Client: The target is a STAS domain-containing protein from Planctomycetota: MLAIAPGWELEVDRGPGWLLAKLKSGDVNASDTPPLADELWSMLERHFVYRVVLDLDEIELLHSYLLGQLVLLDKRVREHGGMMRLCGLSSFNQRVLRLHGLDVRFPTYGDLEEAVMGFSRKPR

The starting minibinder is: MDEELEKLKRMLKSEKRQVRALIEYFEENADNFTSDDEELVNELKRHSIRFINLLRRRIAELERRERRRR

Co-folded model of the target and the binder:
Amino acid sequence: MLAIAPGWELEVDRGPGWLLAKLKSGDVNASDTPPLADELWSMLERHFVYRVVLDLDEIELLHSYLLGQLVLLDKRVREHGGMMRLCGLSSFNQRVLRLHGLDVRFPTYGDLEEAVMGFSRKPR
Amino acid sequence: MDEELEKLKRMLKSEKRQVRALIEYFEENADNFTSDDEELVNELKRHSIRFINLLRRRIAELERRERRRR
Repeated sequence: MLAIAPGWELEVDRGPGWLLAKLKSGDVNASDTPPLADELWSMLERHFVYRVVLDLDEIELLHSYLLGQLVLLDKRVREHGGMMRLCGLSSFNQRVLRLHGLDVRFPTYGDLEEAVMGFSRKPR
Repeated sequence: MDEELEKLKRMLKSEKRQVRALIEYFEENADNFTSDDEELVNELKRHSIRFINLLRRRIAELERRERRRR
């Protein structure tokens, strides 16, 4: 677990070939989102892993700064042959993602296990 | 205690601040962005403004419904 800014923590774990990160916002004073792209990129490089699952189930709002950080990280990871997957999004935040036109850019899954497997139970 | 209305107002306040932070971040790091990045940023800014307007409309609707039920 890593404190990355006042009111923000990153809970990090390793899976087979994945970095598993849960973004925790523990206080009402989570007004200043940290430079998440740089923080996560540094961890990916240190572990020589360029596949990341980001669990966002504690995030009340995918606000625009946070979305910008996700775009930057996704770009950096893909440039190195990796990928980023999201999980734990509320139905409200999934709508926010769609409203910003990012729903096709980021693979999203119901939970961490589905994201790691790359498997989603959908009708089709 | 109007929980839904207070939550929407808190979200609106947060989003307005974070859009400003987003703009400042890209301006401070402009040398690191390609023209493809610039287009992506412009789309993100445009959608963020639409989201703010959506939140404002939702808040106004709930406030109007509250007055009408009186």

Consultant: All structures and binding outcomes here are computed predictions, and none has been measured.

Client: Is a variant with Phe33→Tyr and Ser48→Asn predicted to be a stronger binder than the starting design?

Consultant: No, it is predicted to be far weaker. Originally, the binder's loop residue Phe33 rests on the target's Leu72, and Ser48, in the second helix, hydrogen-bonds to the target's Ser64. The variant has no reliable placement, so neither substitution can be singled out.

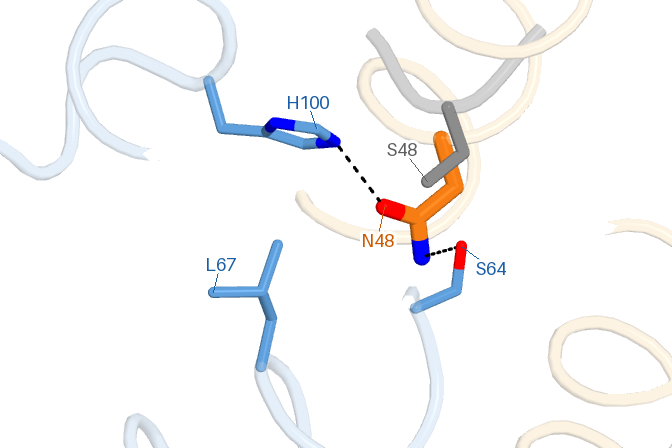
Ser48→Asn near the target's Ser64, Leu67 and His100, with the old side chain gray, the new one orange and target residues blue. Dashes in these pictures mark polar contacts in a single prediction; only those that persist from model to model count as bonds in the text.

Client: Do Lys7→Asn, Glu15→Tyr and Leu44→Tyr improve predicted binding, or are they a liability?

Consultant: They are a large predicted liability. Lys7 only grazes the target's Glu60, but first-helix Glu15 hydrogen-bonds to its Ser64, and second-helix Leu44 meets its Leu67 and His100. No dependable complex emerges, perhaps because tyrosines crowd these sites.

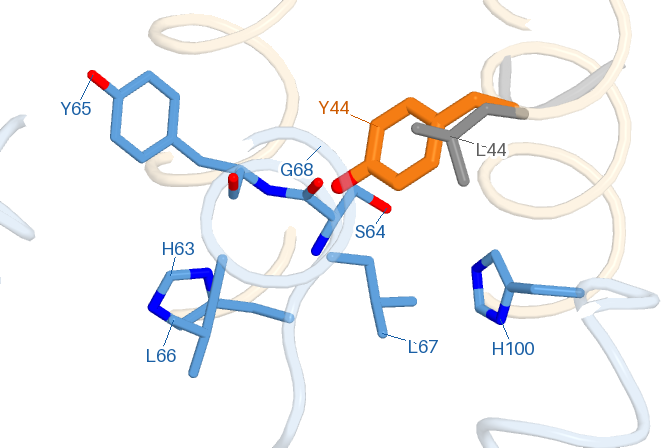
Leu44→Tyr, overlaid on the earlier pose, near the target's Ser64, Leu67 and His100.

Client: Would one anticipate a drop in predicted binding with Tyr25→Glu, Asp37→Leu and Ser48→Asp?

Consultant: Yes, much weaker binding is predicted, with no trustworthy pose. The binder gives up Tyr25's ring against the target's Tyr65 and Leu72, and Asp37's salt bridge to its Lys75, while putting a charge beside its Ser64. Any of these could hurt.

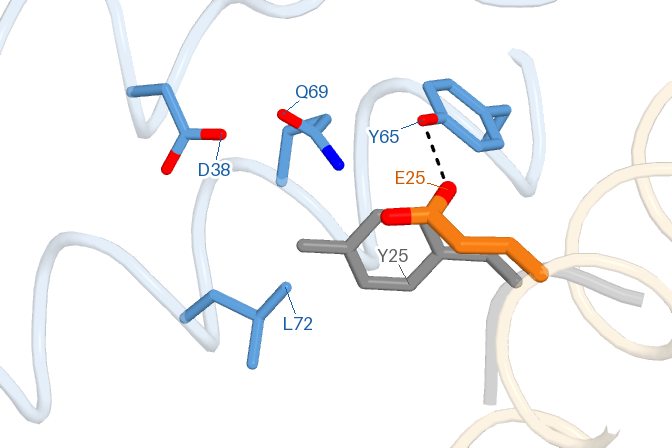
Tyr25→Glu near the target's Asp38, Tyr65, Gln69 and Leu72.

Client: Up, down or flat: how does Leu44→Val affect predicted binding?

Consultant: Up, in the prediction, making this the current lead. Valine touches the target's Ser64 and Val71 instead of Leu67 and His100. The binder's Leu22, Asp37 and Val41 gain contacts, though Tyr25 and His47 each lose one. The shorter side chain may let the helices settle more snugly.

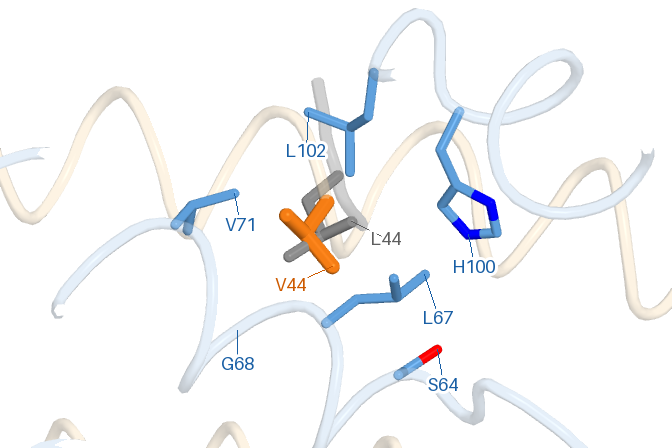
Leu44→Val near the target's Ser64, Leu67, Val71 and His100.

Client: True or false: compared with the current lead, Glu15→Val changes predicted binding very little.

Consultant: False; predicted binding deteriorates sharply, and the binder finds no convincing position. Glutamate hydrogen-bonds to both the backbone and side chain of the target's Ser64. Valine's side chain can do neither, which probably explains the loss.

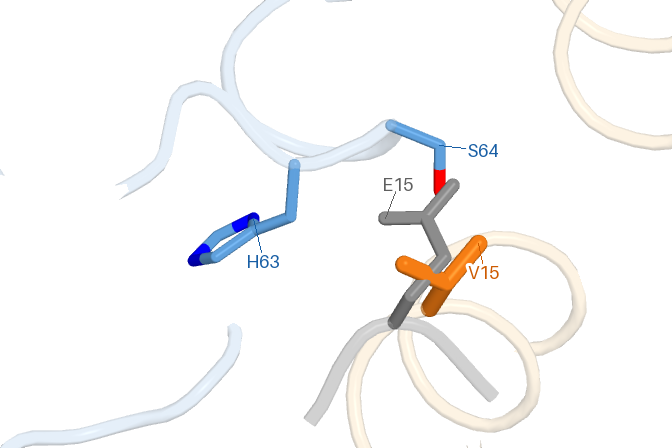
Glu15→Val near the target's His63 and Ser64.

Client: What would you expect from Tyr25→Gly with Arg50→Leu?

Consultant: Expect a large fall in predicted binding. Tyr25 hydrogen-bonds to the target's Asp38 and lies against its Tyr65 and Gln69; glycine merely brushes Leu72, and can also loosen a helix. Position 50 loses a faint touch on the target's Leu99. The binder shifts, breaking Arg10's salt bridge to the target's Glu60.

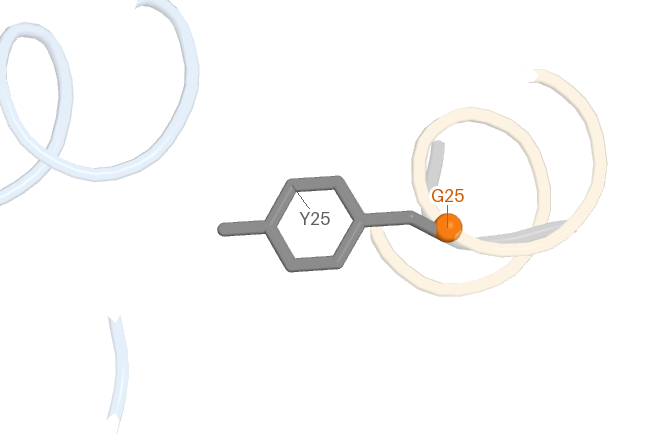
Tyr25→Gly, with the old binder overlaid on the new pose and no target residue close enough to draw.

Client: Is the Gln18→Leu variant predicted to be a stronger binder than the current lead?

Consultant: No, it is computed to be far weaker, without a credible pose. Gln18, in the first helix, lies against the target's His63 and Tyr65. Leucine's branched, nonpolar end may fit that partly polar spot poorly.

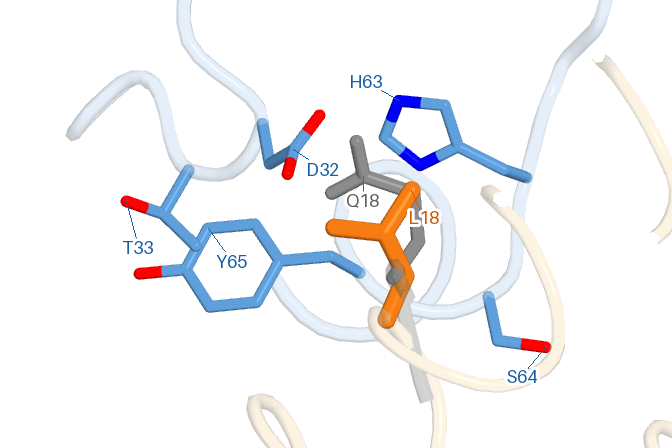
Gln18→Leu near the target's His63, Ser64 and Tyr65.

Client: Do Val41→Leu, Glu43→Asp and Arg50→Ile help, or are they a liability?

Consultant: They improve predicted binding, and all three enter the current lead. In the second helix, Leu41 keeps valine's contact with the target's Leu72 and also reaches Gly68, whose lack of a side chain leaves room. Position 43 stays off the target, and 50 still skims its Leu99. Leucine is the plausible contributor, but is not tested alone.

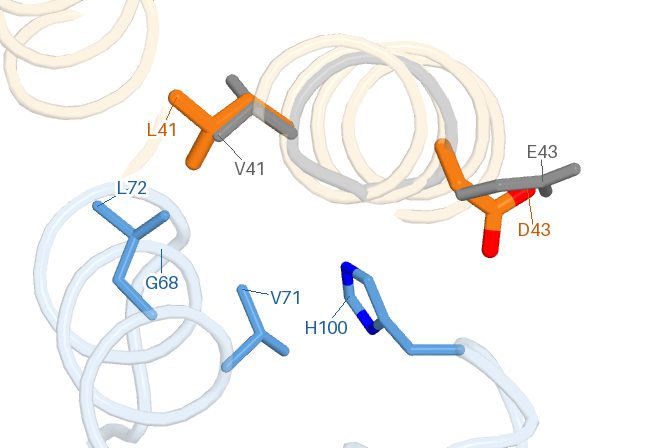
Val41→Leu and Glu43→Asp, with the target's Gly68, Val71, Leu72 and His100.

Client: Would one anticipate a drop in predicted binding with Glu15→Leu and Phe33→Met?

Consultant: Yes, far weaker binding is predicted, and the placement becomes uncertain. Leucine cannot supply Glu15's hydrogen bond to the backbone of the target's Ser64, and flexible methionine replaces the ring against its Leu72. Their effects cannot be separated here.

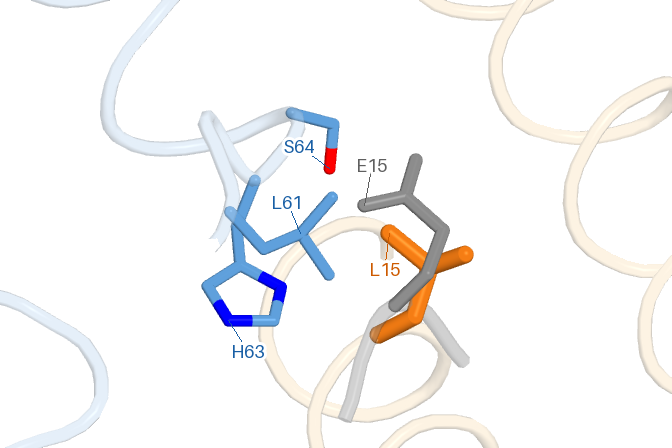
Glu15→Leu near the target's Leu61, His63 and Ser64.

Client: Up, down or flat for Gln18→Ala with Arg58→Asp?

Consultant: Predicted binding goes up, and both join the current lead. Alanine keeps only the contact with the target's His63, while the binder's Glu15 regains a hydrogen bond to Ser64 and Arg17 settles against the target's Asp32. A small, helix-friendly residue may ease the fit. Position 58 has no lasting contact, though its charge reversal could contribute.

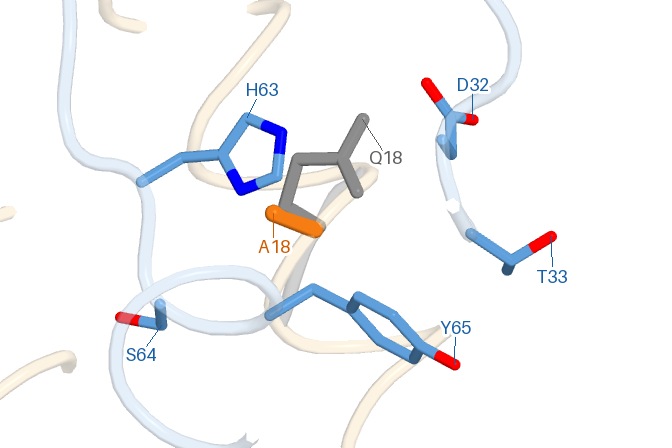
Gln18→Ala near the target's Asp32, His63, Ser64 and Tyr65.

Client: True or false: Glu15→Gln with Ser48→Gly changes predicted binding very little.

Consultant: True, as modelled, so the current lead stays. Glutamine preserves both hydrogen bonds to the target's Ser64, suggesting that position 15 needs polar reach more than charge. Serine and glycine at 48 both sit at the fringe of the target's Ser64 and His100.

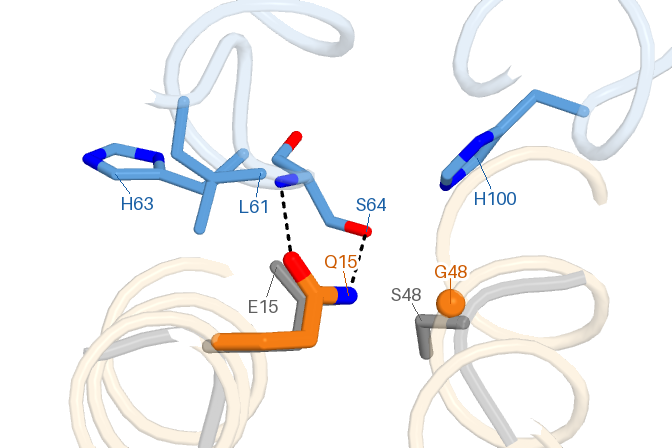
Glu15→Gln and Ser48→Gly near the target's Leu61, His63, Ser64 and His100.

Client: What would you expect from Glu15→Leu alone?

Consultant: Expect predicted binding to weaken. Leucine leans on the target's Leu61 and His63 but forfeits the hydrogen bonds to Ser64, and the binder's Arg10 loses its salt bridge to Glu60. Nonpolar contact and new backbone hydrogen bonds elsewhere apparently do not compensate.

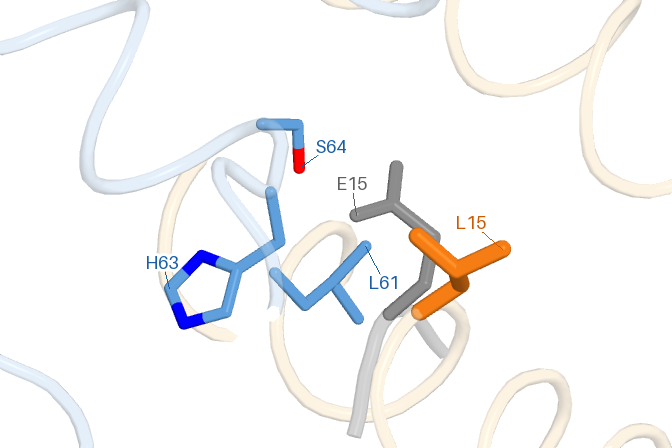
Glu15→Leu beside the target's Leu61, His63 and Ser64.

Client: Is the His47→Lys variant predicted to be a stronger binder?

Consultant: No, it is predicted to be equivalent. In the second helix, lysine keeps histidine's contact with the target's His100 and adds a hydrogen bond to its backbone. The binder's Ser48 gains hydrogen bonds too, while Leu40 leaves the target's Val71. Extra hydrogen bonds need not bring a net gain.

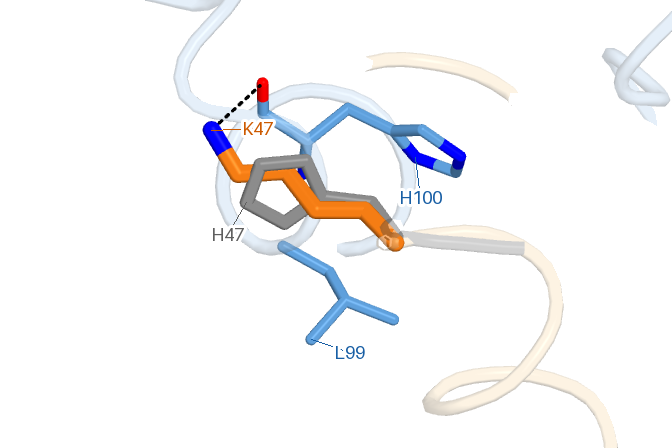
His47→Lys near the target's Leu99 and His100.

Client: Does His47→Lys with Asp2→Glu and Asp36→Glu improve predicted binding, or is it a liability?

Consultant: Neither; the prediction is neutral. Position 2 stays clear of the target, and Lys47 again meets its His100. The longer Glu36 reaches the target's Lys75 but also approaches its Glu79, so attraction and repulsion may cancel.

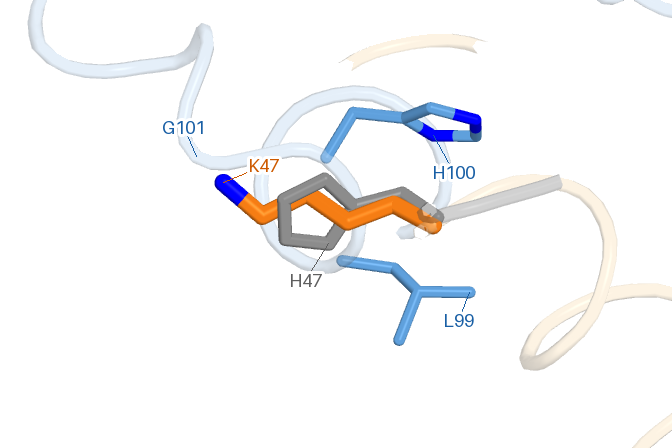
His47→Lys near the target's Leu99, His100 and Gly101.

Client: Would one anticipate a drop in predicted binding with Glu15→Gly, Ala18→Ser and Phe51→Leu?

Consultant: Yes, weaker binding is predicted. Ser18 adds hydrogen bonds to the target's His63, Ser64 and Tyr65, but Gly15 loses glutamate's bonds to Ser64. Second-helix Phe51 spans the target's hydrophobic Leu61, Phe92, Val96 and Leu99; leucine reaches only the last two. Either loss could outweigh the gain.

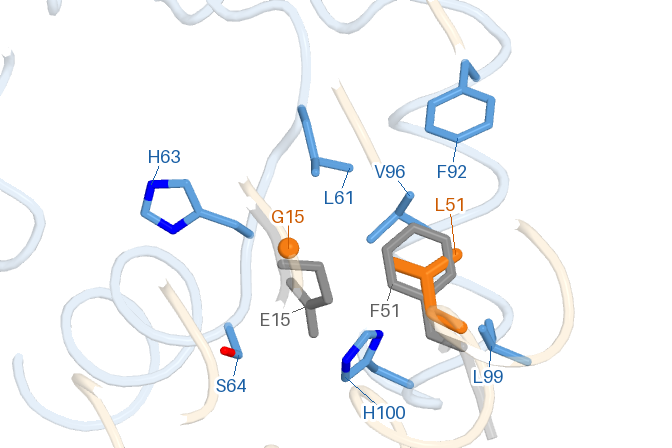
Phe51→Leu and Glu15→Gly near the target's Leu61, Ser64, Phe92, Val96 and Leu99.

Client: Up, down or flat for Tyr25→Ala with Val44→Ile?

Consultant: Down, by the prediction. Ile44 adds contacts with the target's Leu67 and His100, but Ala25 hardly reaches Tyr65 and loses Leu72. The binder's Leu41 also comes away from Gly68 and Leu72. The missing ring, extra bulk at 44, or both may be responsible.

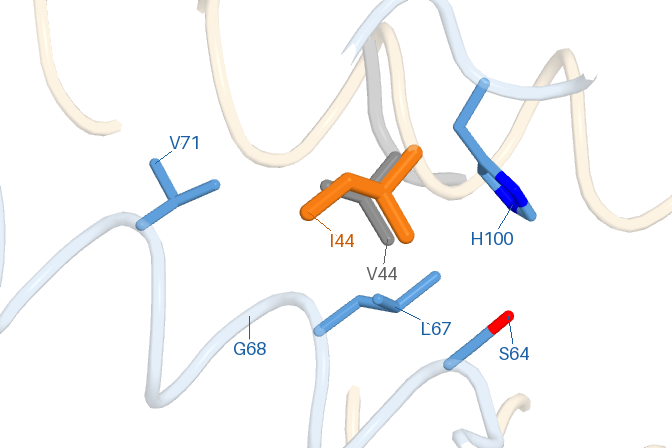
Val44→Ile near the target's Ser64, Leu67, Val71 and His100.

Client: True or false: Arg10→Met with Leu40→Phe changes predicted binding very little.

Consultant: False; modelled binding falls steeply. Uncharged methionine loses first-helix Arg10's salt bridge to the target's Glu60. Phe40 meets the same target residues as leucine, Val71, Lys75 and Arg105, but the binder's Val44 loses Val71. The broken charge pair is a likely cause, though the bulkier ring may share responsibility.

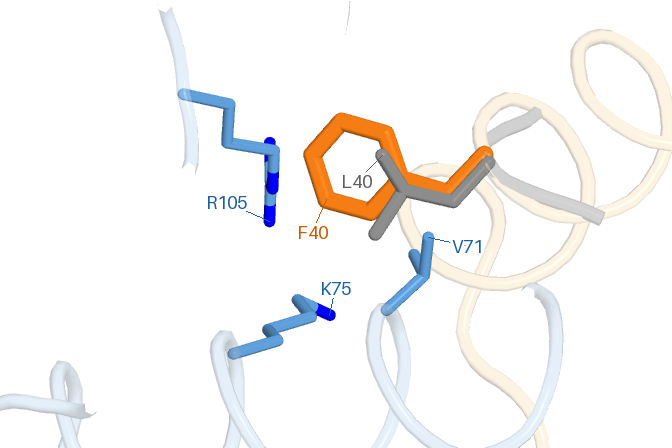
Leu40→Phe near the target's Val71, Lys75 and Arg105.

Client: What would you expect from Arg17→Gln, Leu40→Val and Phe51→Leu?

Consultant: Expect computed binding to be far weaker. Gln17 loses arginine's salt bridge to the target's Asp32, Val40 retains only the target's Val71, and Leu51 only its Val96. With separate parts of the interface thinning together, no single substitution can be blamed.

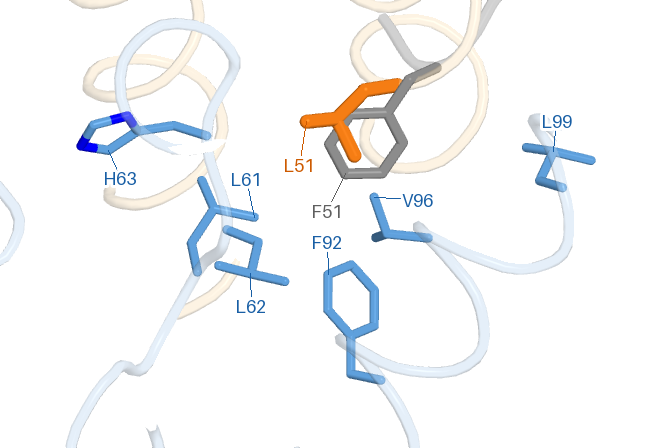
Phe51→Leu near the target's Leu61, Phe92, Val96 and Leu99.

Client: Is a variant with Arg17→Gln and Leu22→Ile predicted to be a stronger binder?

Consultant: No, it is predicted to be weaker. Gln17 again gives up the salt bridge, only grazing the target's Ala30 and Ser31. Ile22 keeps leucine's contacts with the target's Ser64 and Tyr65, but the binder's Phe33 and Leu40 lose contacts. The missing charge may matter, as may isoleucine's different branching.

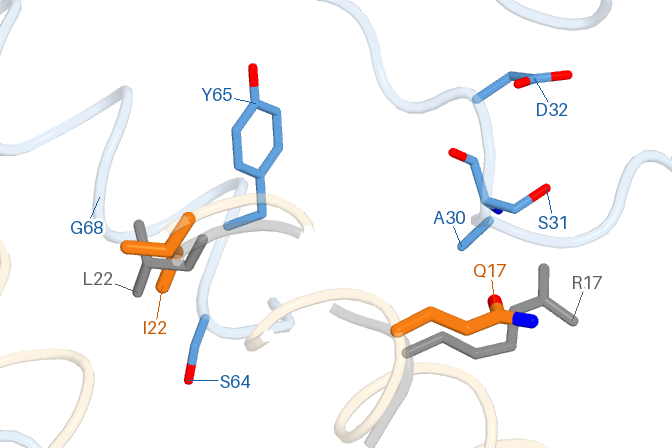
Leu22→Ile and Arg17→Gln near the target's Ser31, Asp32, Ser64 and Tyr65.

Client: Which design is best overall?

Consultant: The one carrying Gln18→Ala, Val41→Leu, Glu43→Asp, Leu44→Val, Arg50→Ile and Arg58→Asp. It has a confidently modelled interface and is predicted to bind far better than the start: MDEELEKLKRMLKSEKRAVRALIEYFEENADNFTSDDEELLNDVKRHSIIFINLLRRDIAELERRERRRR

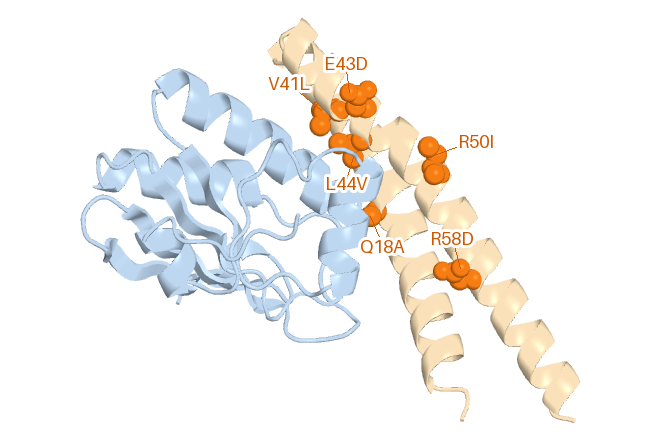
The final complex, with the target pale blue, the binder pale orange and side chains differing from the start as orange spheres.

Client: What does this target want from a binder?

Consultant: The predictions favor a long polar side chain at binder position 15, glutamate or glutamine, to hydrogen-bond with the target's Ser64. Nearby they favor compact residues: alanine at 18 and valine at 44.

They also favor hydrophobic cover: Met11 and Phe51 over the target's patch around Leu61 and Phe92, Leu22 and Tyr25 on its Tyr65, and Phe33, Leu40 and Leu41 around its Val71 and Leu72. The favored designs keep Arg10, Arg17 and Asp37 paired with the target's Glu60, Asp32 and Lys75. Support for these positions comes mostly from contacts and combined substitutions, so it is less certain.

The predictions argue most directly against valine or leucine at 15 and leucine at 18, and more tentatively against enlarging 44, shrinking the rings at 25 and 51, or removing the salt bridges.